Mutations in a nanobody designed against a YCII-related domain-containing protein

The target was a YCII-related domain-containing protein, possibly one domain of it, with this sequence: MKYLALIYAAPGAGPDYGTPEFGPYMDGYRKATETYQRDGVMLAGEALQDTATATTVRVRNGKTETMDGPFAETKEQLGGFYMFECANLDDAIKYAAMIPTAEHGSVEVRPIMEIE

The starting binder was a 121-residue nanobody: EVQLVESGGRLVRTGGSLRLSCAASGRTSSVSGSGWFRQAPGKEREVVAAINVADGSTWHADFVKGRFTISRDNAKNTVYLQMNSLKPEDTAVYYCAADASPDGIFYLFYWGQGTQVTVSS

Modelled complex:
């Protein structure tokens, strides 16, 4: 089963590079990604640029409209994703819980529809 | 993708100095931070130092504070680790890391293959 793990947090909510908390935070990401590689569960992962670079597009009455910024104006914003392939949702949740951002933001785990 | 290549690891005597280099290539404009990790035989990999690419702020682990200094040359996309007052306990493979996290929400890390540092008595 394939799962998308969507990573949300307030911008800048993680520890600053000059603080004691940052080293362990980096190490948490290292441990998570080493586990994904060892278990062979990560199909993809990408970080998005910040929402200041986003463009929202819609079509109304045959007219393309564009707006600067993300679709939803929220305090917690989408920053990136992993795609997992694992046995079930419980496994996907275990892998998502390893992401350090989950401790102060949120990770939305969603099954990817299988299309034949 | 970001590719990282470490260099500069070698055999040095206790009390000596060594500078490690980590050259980044590929999509380096997405890199927001860099750091050094090390792994001694039979131990887990541990973080040594980190640097913010944009503002130059740094962090160093307590076990290297005052002896090691991380720095970066943005024009060369190269991160350095200056290692002074080396001890036998510093013997390890040193790994360069970089992260892509322009907004601090999600951290995508890239890793080098490592460079061996050996400190003799």
């Amino acid at each position: 089963m394939k799962y998308l793990a969507l990573i949300y947090a307030a911008p800048g909510a993680g520890p600053d590079y000059g603080t004691p908390e940052f080293g362990p935070y980096m190490d948490g990401y290292r441990k998570a990604t080493e586990t994904y590689q060892r278990d062979g569960v990560m199909l993809a992962g990408e970080a998005l640029q910040d929402t200041a670079t986003a463009t929202t597009v819609r079509v109304r009455n045959g007219k393309t409209e564009t707006m600067d910024g993300p679709f939803a104006e929220t305090k917690e914003q989408l920053g990136g994703f992993y795609m997992f392939e694992c046995a079930n949702l419980d496994d996907a949740i275990k892998y998502a819980a390893m992401i350090p951002t989950a401790e102060h933001g949120s990770v939305e785990v969603r099954p990817i529809m299988e299309i034949e | 993708e970001v590719q990282l290549v470490e260099s500069g690891g070698r055999l040095v005597r206790t009390g000596g100095s060594l500078r490690l280099s980590c050259a980044a290539s590929g999509r380096t404009s997405s890199v927001s931070g860099s750091g050094w990790f090390r792994q001694a035989p039979g131990k887990e990999r541990e973080v040594v130092a980190a640097i913010n690419v944009a503002d130059g702020s740094t962090w160093h682990a307590d076990f290297v504070k005052g002896r090691f200094t991380i720095s970066r040359d943005n024009a060369k996309n190269t991160v350095y680790l200056q290692m002074n007052s080396l001890k036998p306990e510093d013997t390890a493979v040193y790994y360069c890391a970089a992260d892509a996290s322009p907004d601090g929400i999600f951290y995508l890390f890239y890793w080098g293959q490592g460079t061996q540092v050996t400190v003799s008595s």

Numbering is sequential along each chain and follows no antibody scheme. The site on the target spanned a loop bearing Y17, a helical stretch including F22, Y25, M26, Y29 and R30, and strands carrying I7, A47, G79 and Y82, with acidic E46 and D50 nearby. The nanobody's CDR1 and CDR2 loops lay around target Y17, its framework met the helical stretch, and CDR3 reached the strands. All structures and binding changes were computed, not measured.

Candidate 1. T58->I replaced a CDR2 threonine that only grazed target Y17 and G18. The model output was essentially unaltered binding. Isoleucine stayed just as peripheral, which probably left its added hydrophobic surface little to cover. The starting design remained the parent sequence, the best so far and the base for further mutation.

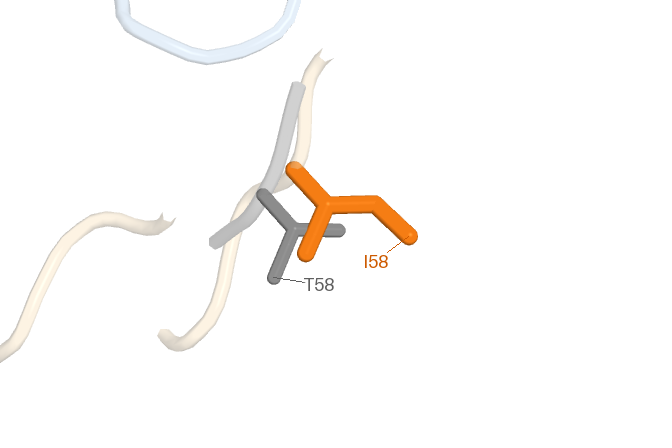
T58->I, with no target residue near enough to draw; close-ups show the old side chain in gray, the new in orange and target residues in blue. In every panel, a dashed line is a polar contact in that particular model; the discussion ignores those that don't recur across predictions.

Candidate 2. D103->N removed the charge from a CDR3 aspartate that lay against target D50 and shared a backbone hydrogen bond with target G12. It could be thought of as neutral for predicted binding. Asparagine instead hydrogen-bonded to the backbone of target L48 and G79 and rested on G79, apparently an even trade. The parent sequence stood.

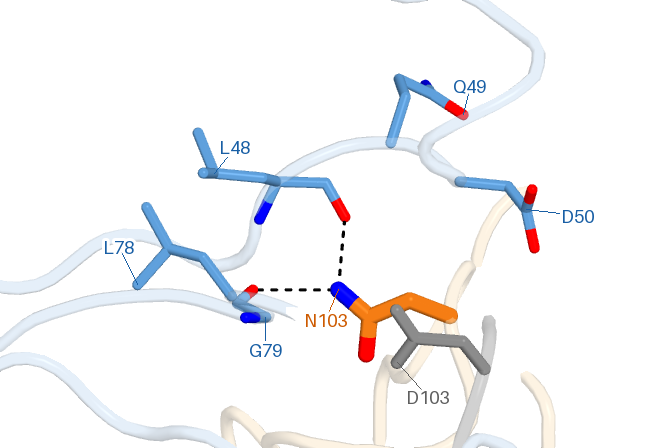
D103->N beside target L48, Q49, D50, L78 and G79.

Candidate 3. D99->S shortened a CDR3 residue that hydrogen-bonded to target Y17. The computed binding call was no appreciable change. Serine kept that bond, which may explain the tolerance, although binder G33 lost its own backbone bond to Y17. The mutation was not kept.

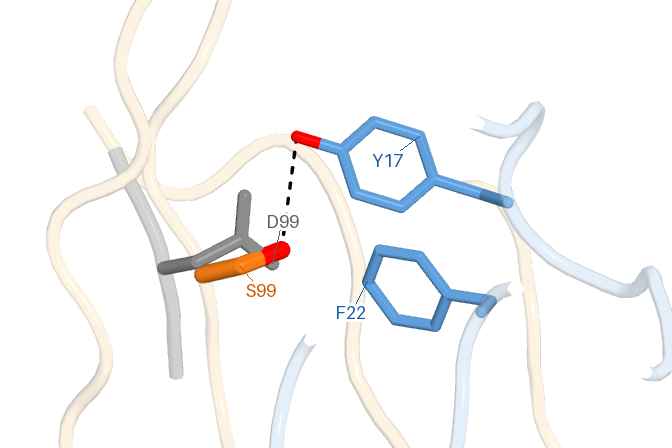
D99->S with target Y17 and F22.

Candidate 4. N52->S trimmed a CDR2 asparagine that leaned on target Y17. Predicted binding under this mutation was roughly preserved. Serine had no lasting contact, and binder L108 came away from target G45 and E46, suggesting that these contacts contributed little. The parent sequence kept N52.

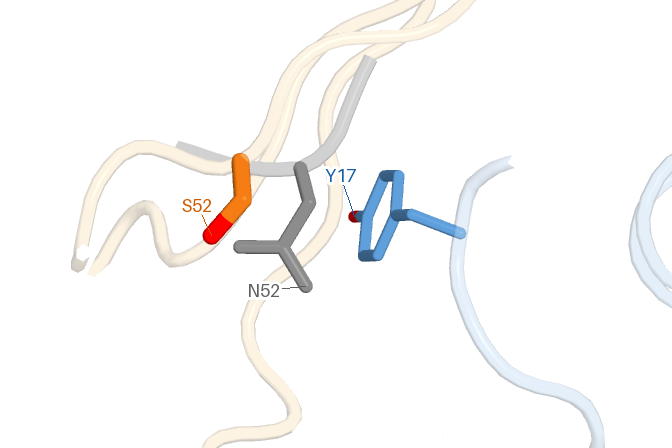
N52->S next to target Y17.

Candidate 5. D99->L put a hydrophobic side chain in place of the aspartate bonded to target Y17. According to the structural model, it increased binding. Leucine gave up the bond and settled against target M26. Binder Y107 also reached M26 as binder F37 left it, binder W59 met target F22, and binder E44 formed a salt bridge with target R30. Since serine had also removed the charge without benefit, nonpolar contact was the likelier cause. L99 entered the parent sequence.

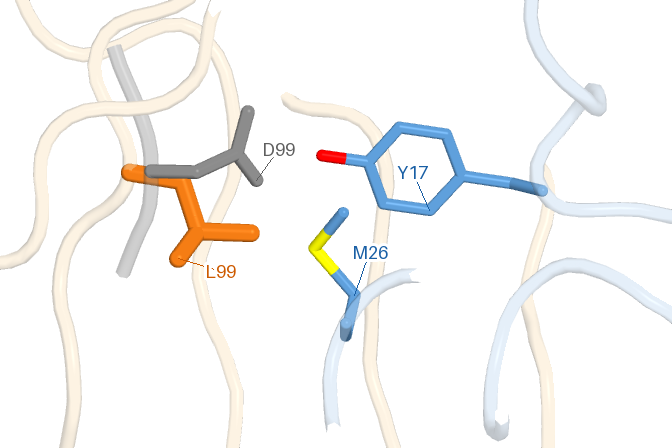
D99->L with target Y17 and M26.

Candidate 6. W59->T replaced a CDR2 tryptophan that, in this parent, covered target F22 and G23 and hydrogen-bonded to the backbone of target P20. The model returned impaired binding. Threonine only brushed target T19 and G23, and the bonds from binder E44 and R45 to target R30 disappeared. A small side chain probably could not replace the indole's broad face and well-placed donor. W59 was retained.

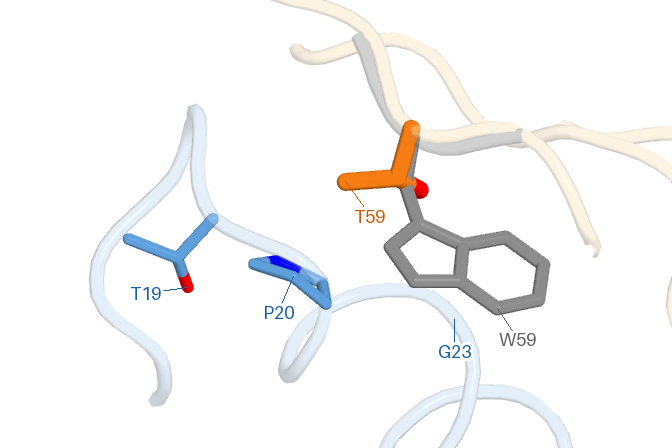
W59->T near target T19, P20 and G23, with the old binder laid onto the new pose.

Candidate 7. Y107->R changed a CDR3 tyrosine that sat among target F22, Y25, M26 and Y29, its backbone bonded to target Y82. This amounted to a large downgrade in predicted binding. Arginine made only glancing contacts, and neighbouring CDR3 residues lost touch with target G45, Q49 and D50. A flexible, charged chain was presumably a poor match for this aromatic and methionine surface. The candidate was dropped.

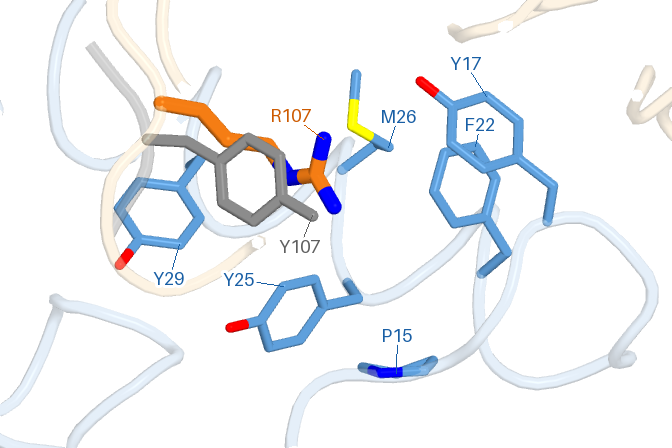
Y107->R among target P15, Y17, F22, Y25, M26 and Y29.

Candidate 8. G104->F added a ring to a CDR3 glycine in faint contact with target G14 and Y25. The modelled binding call was a large loss. Phenylalanine found no stable partner, and binder I105 slipped off target P11. These small shifts did not explain so large an effect, though the loop may need glycine's backbone freedom. G104 stayed.

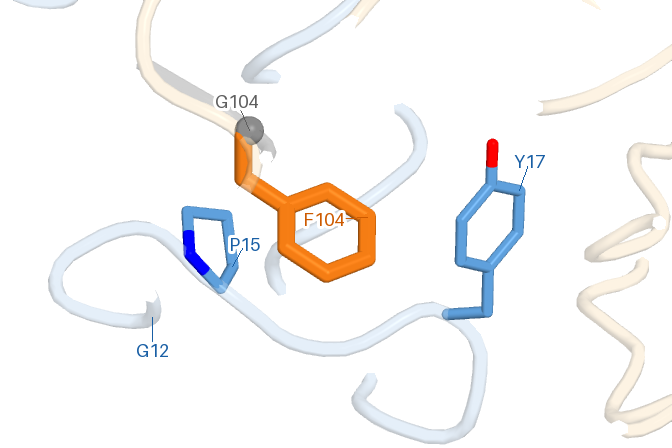
G104->F with target G12, P15 and Y17.

Candidate 9. A50->L enlarged a CDR2 alanine that touched target Y17 and F22. Binding under this mutation was predicted to improve. Leucine held both contacts and extended to target M26, plausibly filling hydrophobic space that a methyl group had left open. Binder L108 gained target A47, while binder Y107 lost its backbone bond to target Y82. L50 joined L99 in the parent sequence.

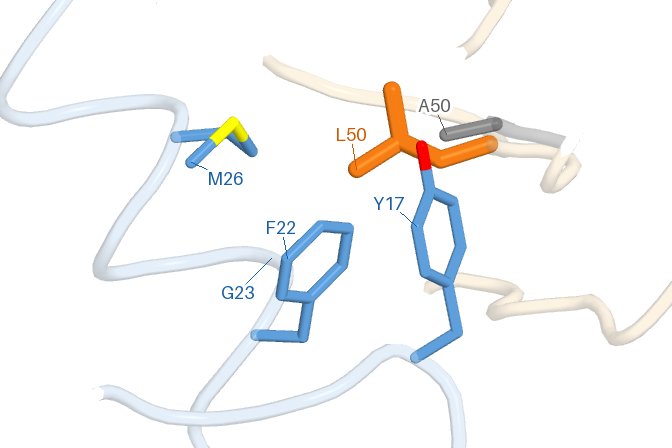
A50->L with target Y17, F22, G23 and M26.

Candidate 10. P102->S + F106->I + Y107->L altered CDR3, where P102 touched target Q49, F106 lay among target I7, Y29, E46, A47, G79, G80 and Y82, and Y107 faced the helical stretch. In the structural model, the combination decreased binding. S102 hydrogen-bonded to the backbone of target L48 and G79, but I106 lacked contact with target Y29 and E46, and L107 missed target F22. Lost aromatic packing may have outweighed the new bonds, though no single mutation could be blamed. None was carried forward.

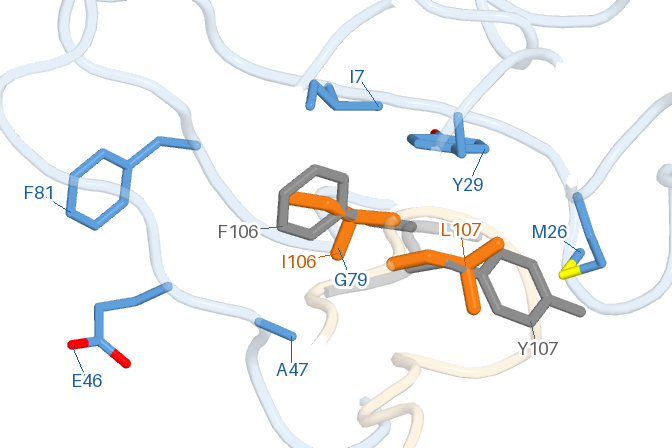
F106->I + Y107->L with target I7, M26, Y29, E46, A47, G79 and F81.

Candidate 11. S32->F + F106->R + F109->H changed a CDR1 serine that skimmed target Y17, the phenylalanine over the target's strands, and another against target M26 and Y29. The model output was severely impaired binding. The binder could not be placed reliably, so no new contacts could be read. Burying a charge near target I7 and A47 was one plausible cause, inseparable here from the other mutations. The parent sequence was unchanged.

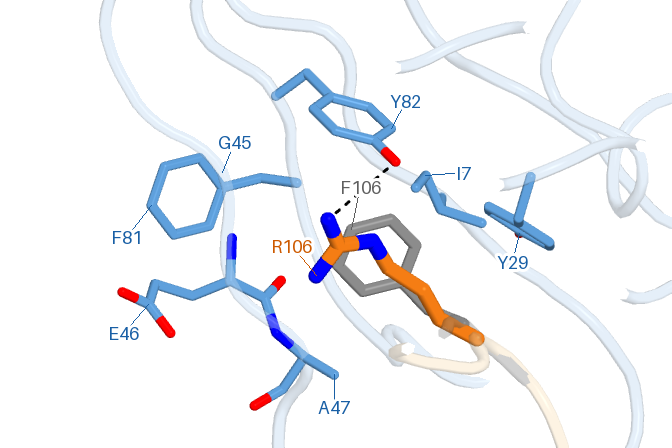
F106->R with target I7, Y29, G45, E46, A47, F81 and Y82.

Candidate 12. G33->F gave a side chain to a CDR1 glycine that now only grazed target Y17. It was best thought of as a steep downgrade to modelled binding. The ring reached target Y17 and F22, but binder L50 lost Y17 and binder W59 lost its bond to target P20. The added bulk seemed to disturb neighbours already serving this patch. The mutation was discarded.

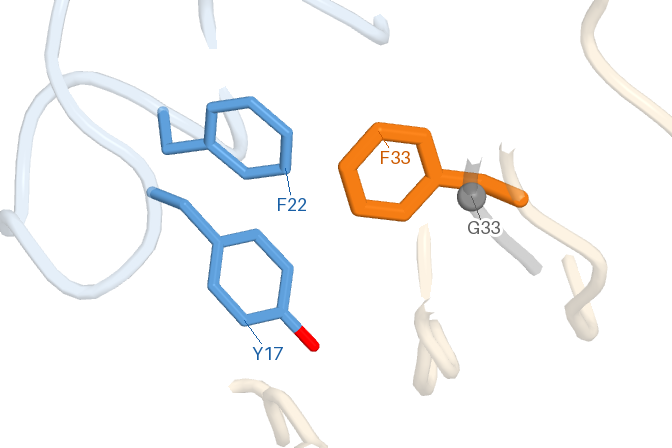
G33->F beside target Y17 and F22.

Candidate 13. L50->F + N52->V + W59->L reworked CDR2, where L50 met target Y17, F22 and M26, N52 met target Y17, and W59 spanned target F22 to P24 and bonded to P20. The predicted binding call was a heavy loss. All three new residues gathered on target Y17, with L59 also touching G18, and framework contacts with target R30 were lost. Leaving the helical surface probably mattered, although the individual effects were not separated. The parent sequence stood.

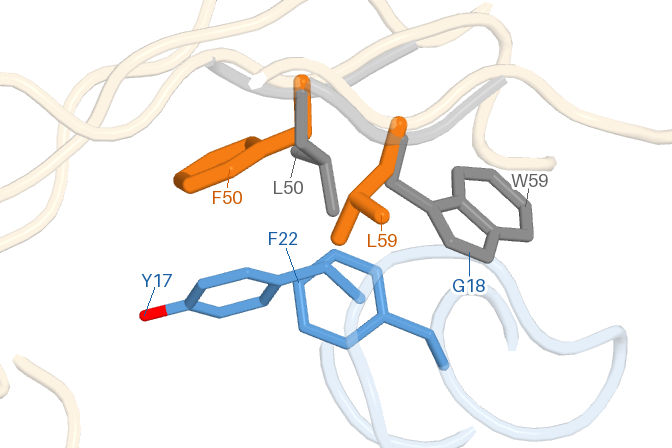
L50->F + W59->L near target Y17, G18 and F22, with the old binder laid onto the new pose.

Candidate 14. G33->E placed an acid at the glycine on the fringe of target Y17. Computed binding under this mutation was impaired. Glutamate lay against Y17, but binder F106 lost target Y29 and binder Y107 lost target F22. Both an aromatic and an acidic replacement had cost contacts elsewhere, which pointed to limited room at this position. G33 was kept.

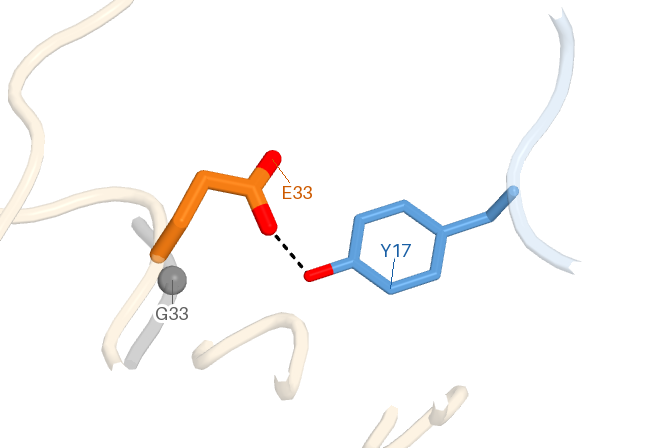
G33->E next to target Y17.

Candidate 15. F109->R replaced the CDR3 phenylalanine resting on target M26 and Y29. According to the structural model, it decreased binding. Arginine held no consistent contact, and binder I105 withdrew from target Y8, A9 and Q77. The ring likely both covered nonpolar surface and helped seat the rest of the loop. The candidate was set aside.

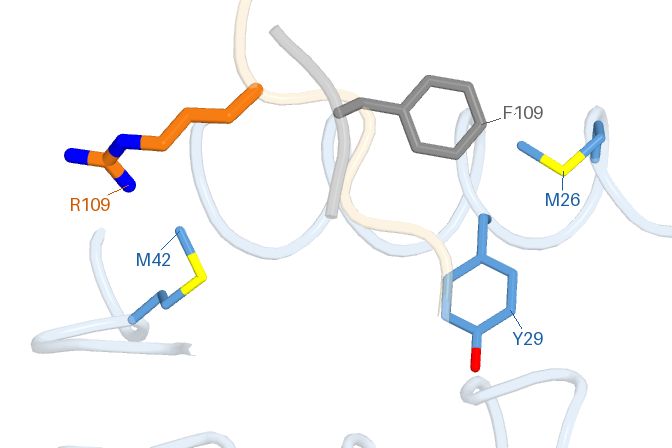
F109->R with target M26, Y29 and M42.

Candidate 16. L108->Y exchanged a CDR3 leucine lying along target G45, E46 and A47. The model reported about the same binding. Tyrosine only skirted G45 and A47, suggesting that leucine's packing at this acidic edge was dispensable. The parent sequence retained L108.

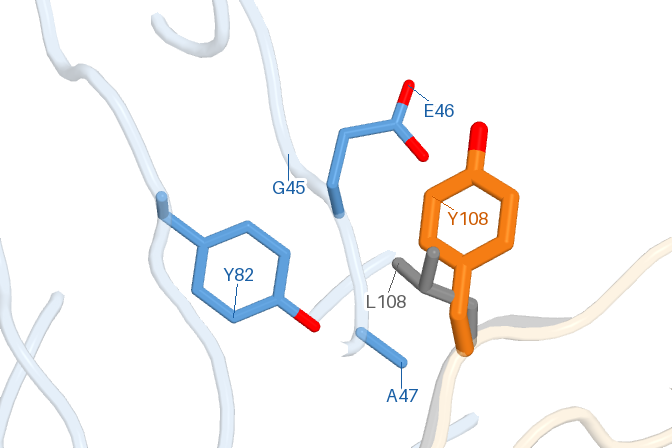
L108->Y with target G45, E46, A47 and Y82.

Candidate 17. D103->R + F106->I + L108->K changed the aspartate beside target D50, the phenylalanine over the target's strands, and the leucine beside target E46. Together they counted as an upgrade to predicted binding. R103 formed a salt bridge with target D50, touched P11 and made a backbone hydrogen bond with G12, while K108 formed a salt bridge with target E46. I106 kept the phenylalanine's contacts except target E46, and binder L99 lost contact with target M26. Charge pairing was a reasonable explanation, consistent with uncharged N103 and Y108 having made little difference, but no mutation was isolated. All three were carried forward.

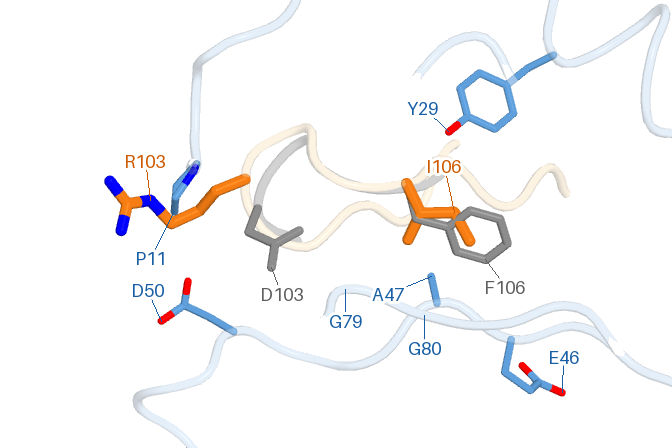
D103->R + F106->I with target P11, Y29, E46, A47, D50, G79 and G80.

Candidate 17 was the best overall, carrying A50->L + D99->L + D103->R + F106->I + L108->K. Its predicted binding was far better than that of the starting design, and its interface was modelled with confidence.

Final sequence: EVQLVESGGRLVRTGGSLRLSCAASGRTSSVSGSGWFRQAPGKEREVVALINVADGSTWHADFVKGRFTISRDNAKNTVYLQMNSLKPEDTAVYYCAALASPRGIIYKFYWGQGTQVTVSS

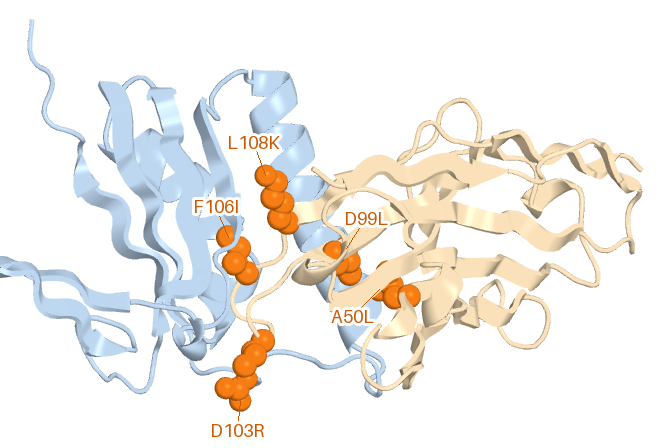
The whole final complex, with the target in pale blue, the binder in pale orange and side chains that differ from the start as orange spheres.

The predictions favored a binder that covers the target's F22, Y25, M26 and Y29 surface with hydrophobic side chains: leucine at binder position 50, tryptophan at 59, and aromatic rings at 107 and 109. Leucine was also preferred to aspartate or serine at 99, although its direct contact did not persist in the final model. Over the target's strands, binder I105 and a hydrophobic residue at 106, either phenylalanine or isoleucine, supplied broad contact. At the edges, the best model paired opposite charges, with binder R103 against target D50 and K108 against E46, a pair tested only together with I106. Binder E44 paired with target R30, which framework F37, R45 and W111 also surrounded.

Binder positions 52 and 58 tolerated the single mutations tried. The predictions argued against arginine at 107 or 109, a small residue at 59, and large side chains in place of G33 or G104, even when, as at 33, the new side chain made contacts of its own.